# Editing a nanobody against prefoldin subunit alpha

A charged glutamate stands beside a run of leucines on one helix of the target, prefoldin subunit alpha from Pyrococcus horikoshii. The site also takes in a second helix and a neighbouring strand and loop.

Target sequence: MAQNNKELEKLAYEYQVLQAQAQILAQNLELLNLAKAEVQTVRETLENLKKIEEEKPEILVPIGAGSFLKGVIVDKNNAIVSVGSGYAVERSIDEAISFLEKRLKEYDEAIKKTQGALAELEKRIGEVARKAQEVQQKQSMTSFKVKK

Starting binder, a nanobody: EVQLVESGGGLVQPGRSLTLSCAASGFTYRLVAMGWYRQAPGKQRELVAAINSRGTKYADSVKGRFTISRDNAKNSIYLQMNSLRPEDTALYYCAAVAYGSFLVYWGQGTQVTVSS

Predicted starting complex, target first:
Amino acid sequence: MAQNNKELEKLAYEYQVLQAQAQILAQNLELLNLAKAEVQTVRETLENLKKIEEEKPEILVPIGAGSFLKGVIVDKNNAIVSVGSGYAVERSIDEAISFLEKRLKEYDEAIKKTQGALAELEKRIGEVARKAQEVQQKQSMTSFKVKK
Amino acid sequence: EVQLVESGGGLVQPGRSLTLSCAASGFTYRLVAMGWYRQAPGKQRELVAAINSRGTKYADSVKGRFTISRDNAKNSIYLQMNSLRPEDTALYYCAAVAYGSFLVYWGQGTQVTVSS
Repeated sequence: MAQNNKELEKLAYEYQVLQAQAQILAQNLELLNLAKAEVQTVRETLENLKKIEEEKPEILVPIGAGSFLKGVIVDKNNAIVSVGSGYAVERSIDEAISFLEKRLKEYDEAIKKTQGALAELEKRIGEVARKAQEVQQKQSMTSFKVKK
Repeated sequence: EVQLVESGGGLVQPGRSLTLSCAASGFTYRLVAMGWYRQAPGKQRELVAAINSRGTKYADSVKGRFTISRDNAKNSIYLQMNSLRPEDTALYYCAAVAYGSFLVYWGQGTQVTVSS
């Protein structure tokens, strides 16, 4: 009786800790996917820029509230890309695309690791839940089974 | 190394407004994805609003009342909360992914309490 209640309390605590950890990883996945999508958009924009025949194509520069200024891309053959630590460097469009593809692979690896960690937590949560069910069933089966 | 610091929480009456701020500092160049999450007592943490360069996303319970925005020059995001309700009471967390990093950073949270 008292030993089974202590075991159920221990399992309930472990379940709560694992659930909290799993929730954080699931939330991390949401943000990682949003970050990946932004990088995919930049790569696609550069790919599409390569297809434009005009050397100085007109663009619309958003200024908020659905309003725009007209602008011109003065150099469609090079992009200024962030390389970290507050620095940006000029690269050819092909070099910039290649860099972004590498970034996308790195996001994919982080997402995959986070998904794997979440799957392991979910498996462990299932194991804890099964153990708690078994303890509860044992307690139910042993009480006053033989009477009359 | 990257720190997210929320501010602007407090006690407000129902129907009033409050603006939360989240400032990023440390080894941060540009935030690429950012969000506000909240956790009420006894409940799971939930997404409130998220933003990247493609647009915004809101929880159904806050659509039309809350607006997420960002200021890239200040490396900050904001949550404008209008028509606050008692059920909006929670600890509000800022989270972000910085360009060049594959880690998600979380703030410590700021308390919002909506009560008479």

Numbering is sequential along each chain, without an antibody scheme. All structures and outcomes here are computed predictions, unverified by measurement. Each variant edits the working design, initially the starting binder, and only predicted improvements carry forward.

## Y29D/Y99F

Binder Y29 in CDR1 lies against target G84 and S85; Y99 in CDR3 touches target S82. What is the expected binding outcome of Y29D/Y99F?

Result: Probably improved binding, and both edits carry forward. D29 hydrogen-bonds to the target's S85 backbone, while binder F99 nestles among target V39, S82, F99 and R103. Losing the hydroxyl may suit this largely nonpolar pocket, though either edit could be responsible.

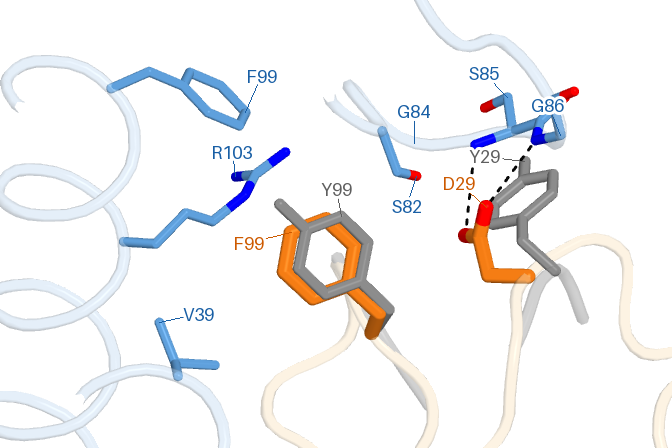
Y29D/Y99F, old side chains gray and new orange, with target V39, S82, S85, F99 and R103 in blue. In every panel, a dashed line is a polar contact in that particular model; some don't hold up in repeat predictions, and the text doesn't count them.

## F99Q/V104Y

Binder F99 occupies that pocket, and V104 in CDR3 meets target N28, L31 and L32. Does predicted binding get worse or better with F99Q/V104Y?

Result: Far worse, most likely. No reliable pose emerges. Glutamine may be too polar for the pocket, or tyrosine too bulky beside the leucines.

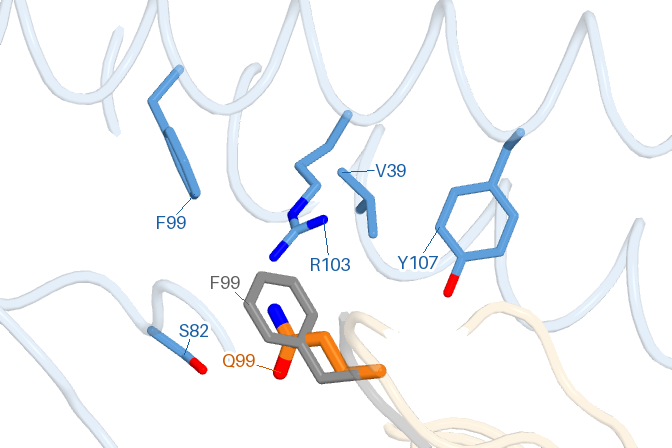
F99Q beside target V39, S82, F99 and R103.

## A96I/F102R

In CDR3, A96 grazes target L31, and F102 rests on target R103, E106 and Y107. Is A96I/F102R predicted to outperform the working design?

Result: No, performance is on par. I96 makes no lasting contact. R102 forms a salt bridge with target E109, perhaps offsetting the lost aromatic packing.

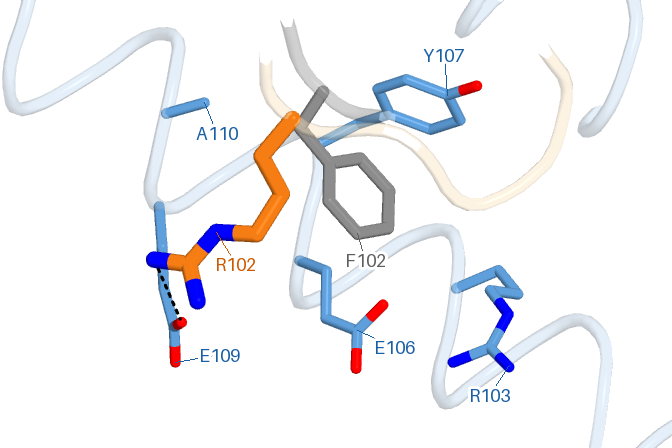
F102R beside target R103, E106, Y107 and E109.

## N52Y/S101Y

N52 in CDR2 hydrogen-bonds to the target's L34 backbone; S101 in CDR3 brushes target Y107. Is N52Y/S101Y expected to bind worse than the working design?

Result: Yes, worse. The binder cannot be placed with confidence, so crowding by either ring is only a guess.

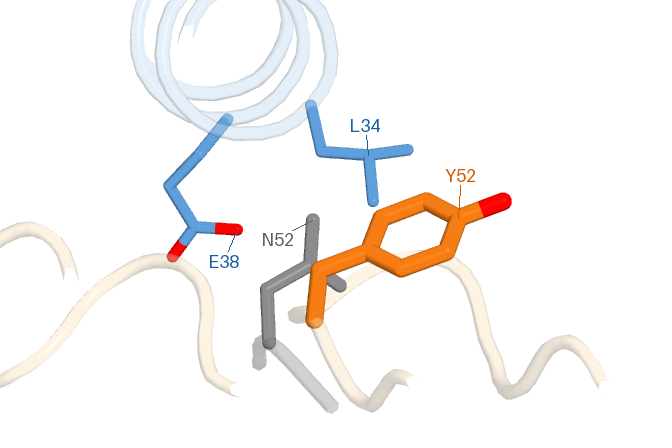
N52Y beside target L34 and E38.

## R54G/F99L

R54 in CDR2 hydrogen-bonds to target T41, and binder F99 sits in the pocket. Is modelled binding worse or better with R54G/F99L?

Result: Worse, with no dependable pose. Leucine may fill the pocket less well, and glycine may loosen CDR2.

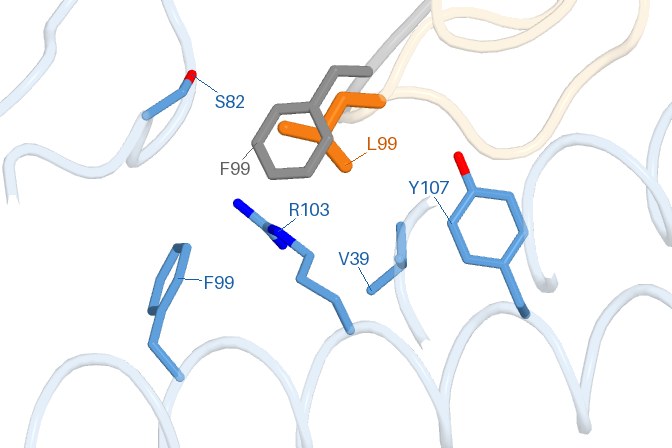
F99L beside target V39, S82, F99 and R103.

## A33V/N52T

A33 in CDR1 touches target L34 and A35, while binder N52 bonds to that leucine's backbone. Tighter or looser predicted binding after A33V/N52T?

Result: Tighter, and both edits are kept. V33 offers the same partners more nonpolar surface, and T52 hydrogen-bonds to target E38. Either could explain the gain.

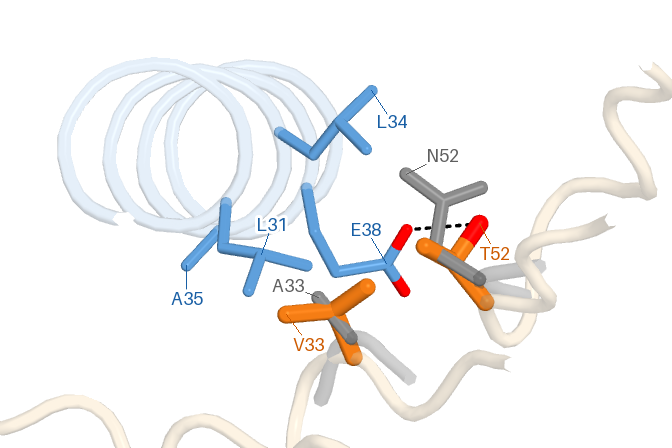
A33V/N52T beside target L31, L34, A35 and E38.

## R54S/S101E

Binder R54 leans on target T41; binder S101 has no stable partner. What is the expected binding outcome of R54S/S101E?

Result: Probably unchanged binding. S54 hydrogen-bonds to target E38, possibly replacing what arginine supplied, while E101 only skims target Y107.

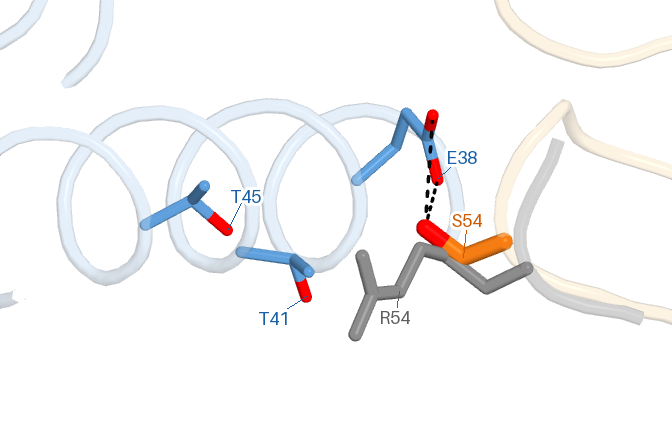
R54S beside target E38, T41 and T45.

## F99L/V104A

Binder F99 now contacts target V39, F99, L100 and R103; V104 covers target N28, L31 and L32. Does predicted binding get worse or better with F99L/V104A?

Result: Far worse, most likely. L99 merely grazes target S82, and A104 retains only target L31. The smaller side chains appear to leave both nonpolar patches underfilled.

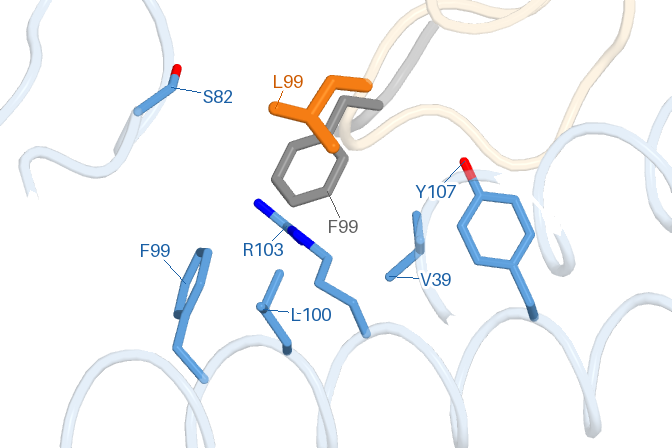
F99L beside target V39, S82, F99, L100 and R103.

## V32F/V104S

V32 in CDR1 touches target A35 and E38; V104 sits against target N28, L31 and L32. Is V32F/V104S predicted to outperform the working design?

Result: No, it falls far short, without a trustworthy pose. Phenylalanine may crowd the helix, and polar serine probably matches the leucines poorly.

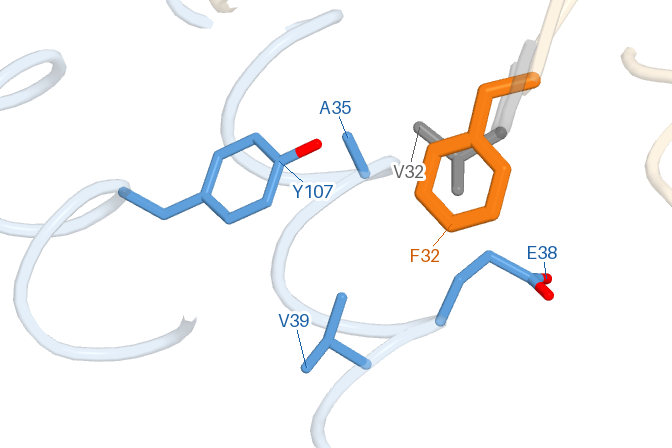
V32F beside target A35, E38, V39 and Y107.

## R54G/V104A

Binder R54 contacts target T41, and V104 spans target N28, L31 and L32. Is R54G/V104A expected to bind worse than the working design?

Result: Yes, worse. The G54 backbone hydrogen-bonds to target E38, but A104 does not reach target L32. Reduced packing is a plausible cause, although glycine may contribute.

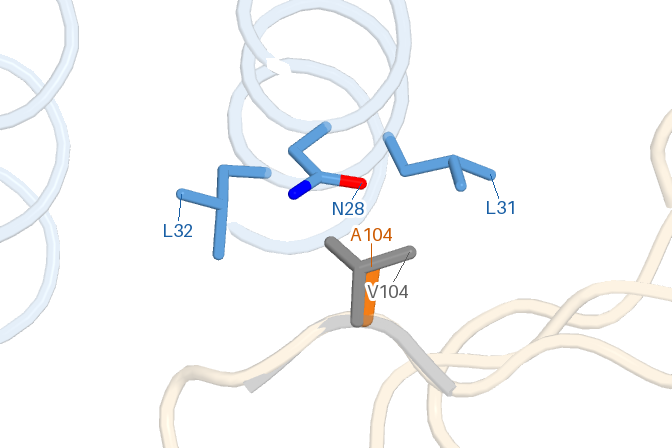
V104A beside target N28, L31 and L32.

## D29Y/T52K

Binder D29 now lightly touches target S82, G84 and S85; T52 hydrogen-bonds to target E38. Is modelled binding worse or better with D29Y/T52K?

Result: Worse. Y29 rests on target G84. K52 lies against target E38 without a salt bridge, so it may surrender the hydrogen bond for little return.

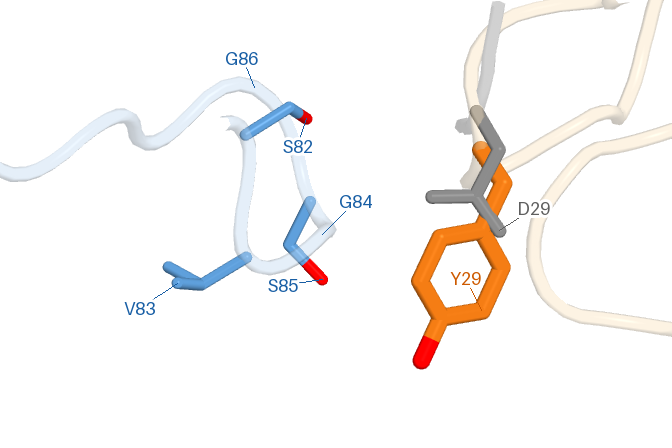
D29Y beside target S82, G84, S85 and G86.

## V32I/S53Y

Binder V32 meets target A35 and E38, and S53 in CDR2 hydrogen-bonds to that glutamate. Tighter or looser predicted binding after V32I/S53Y?

Result: Tighter, and both edits join the working design. I32 presses against target A35, the Y53 backbone bonds to target E38, and binder T52 gains packing there. The fit may be snugger, but these contacts do not clearly explain the gain.

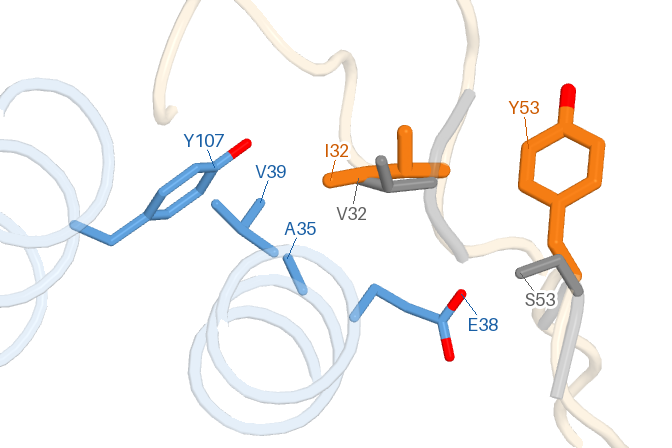
V32I/S53Y beside target A35, E38, V39 and Y107.

## A98G/S101E

In CDR3, the A98 backbone hydrogen-bonds to target Y107, while S101 lacks a steady contact. What is the expected binding outcome of A98G/S101E?

Result: Probably unchanged binding. G98 keeps the backbone bond and E101 finds no partner, suggesting that neither side chain contributes much.

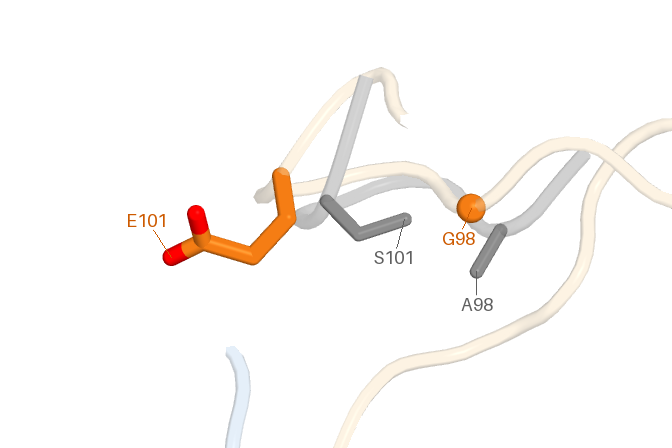
A98G/S101E, with no target residue near enough to draw.

## V97I/F102G

V97 in CDR3 touches target L31 and A35; F102 covers target R103, E106 and Y107. Does predicted binding get worse or better with V97I/F102G?

Result: Most likely neither. I97 also reaches target L32, while G102 makes only glancing contacts. Either the ring is dispensable or isoleucine compensates for it.

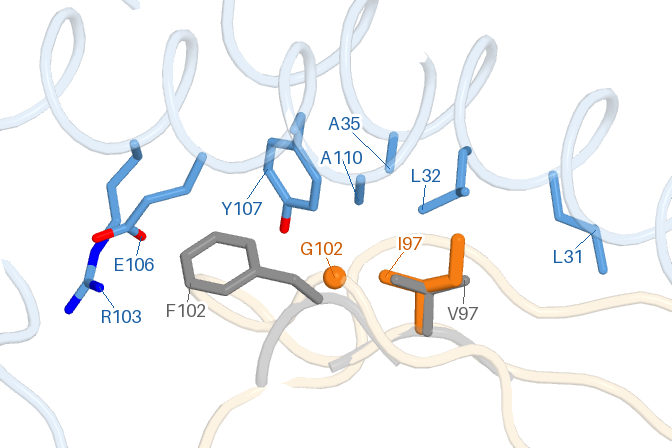
V97I/F102G beside target L31, L32, A35, E106 and Y107.

## V33M/F102H

Binder V33 sits on target L34 and A35, and F102 on target R103, E106 and Y107. Is V33M/F102H predicted to outperform the working design?

Result: No, it underperforms by a wide margin. M33 trades target A35 for L31, H102 contacts only target A110, and binder Y53 loses its bond to target E38. Since position 102 has tolerated other replacements, methionine's length is the likelier cause.

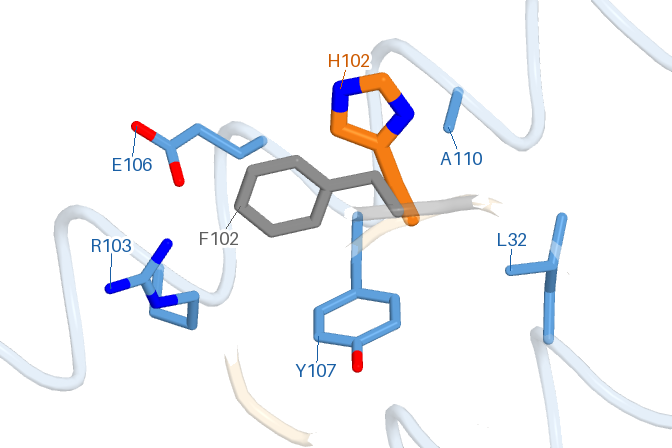
F102H beside target R103, E106, Y107 and A110.

## F102N/V104W

Binder F102 lies along the target helix bearing Y107, and V104 along the one bearing L31 and L32. Is F102N/V104W expected to bind worse than the working design?

Result: Yes, far worse. The pose is too uncertain to assign contacts, but tryptophan may not fit where valine does.

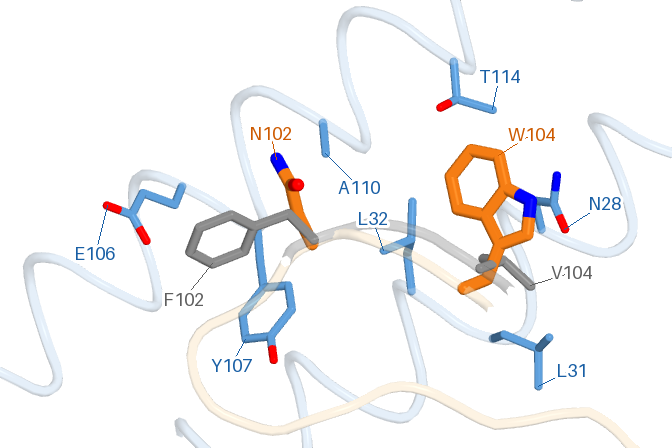
F102N/V104W beside target N28, L31, L32, Y107 and A110.

## I32K/F99Y

Binder I32 touches target A35; binder F99 fills the pocket, its backbone bonding to target Y107. Is modelled binding worse or better with I32K/F99Y?

Result: Far worse. K32 forms a salt bridge with target E38, but binder T52 loses its hold there, and Y99 only brushes target R103. Lysine may displace threonine, and the pocket may disfavor a hydroxyl.

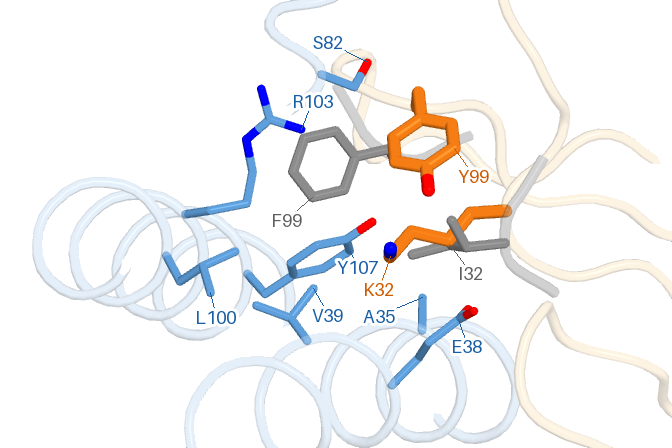
I32K/F99Y beside target A35, E38, V39, S82 and R103.

## What this target wants

The best design carries Y29D/V32I/A33V/N52T/S53Y/Y99F. It is predicted to bind far better than the start, with moderate confidence in its interface.

Final sequence: EVQLVESGGGLVQPGRSLTLSCAASGFTDRLIVMGWYRQAPGKQRELVAAITYRGTKYADSVKGRFTISRDNAKNSIYLQMNSLRPEDTALYYCAAVAFGSFLVYWGQGTQVTVSS

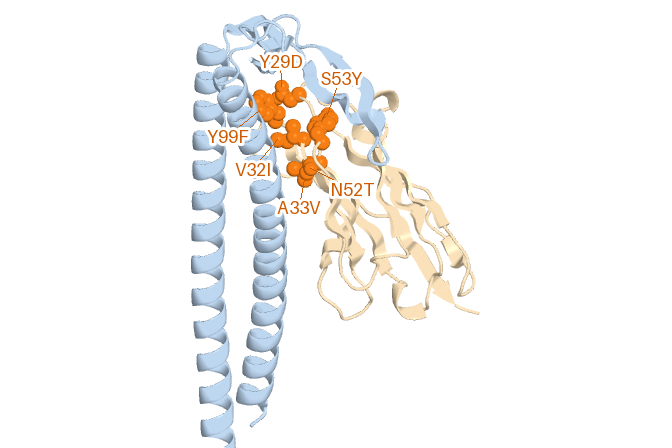
The final complex, target pale blue and binder pale orange, with side chains that differ from the start as orange spheres.

Because edits come in pairs, individual preferences remain inferences. The predictions favor phenylalanine at binder position 99, in the pocket around target V39 and F99, and valine at 104, against target L31 and L32. Along that same helix, they favor branched nonpolar residues at binder 32 and 33, with T52 and the Y53 backbone hydrogen-bonding to target E38. Binder D29 meets the target's loop, while framework Y37, R45 and W106 hold the stretch from target Q27 to L31.

Binder positions 98 and 101, and sometimes 54 and 102, appear more forgiving. The predictions argue against smaller or more polar residues at 99, smaller or aromatic ones at 104, methionine at 33, and lysine or aromatic rings at 32 and 52. Near target E38, they favor a close fit over simply adding an opposite charge.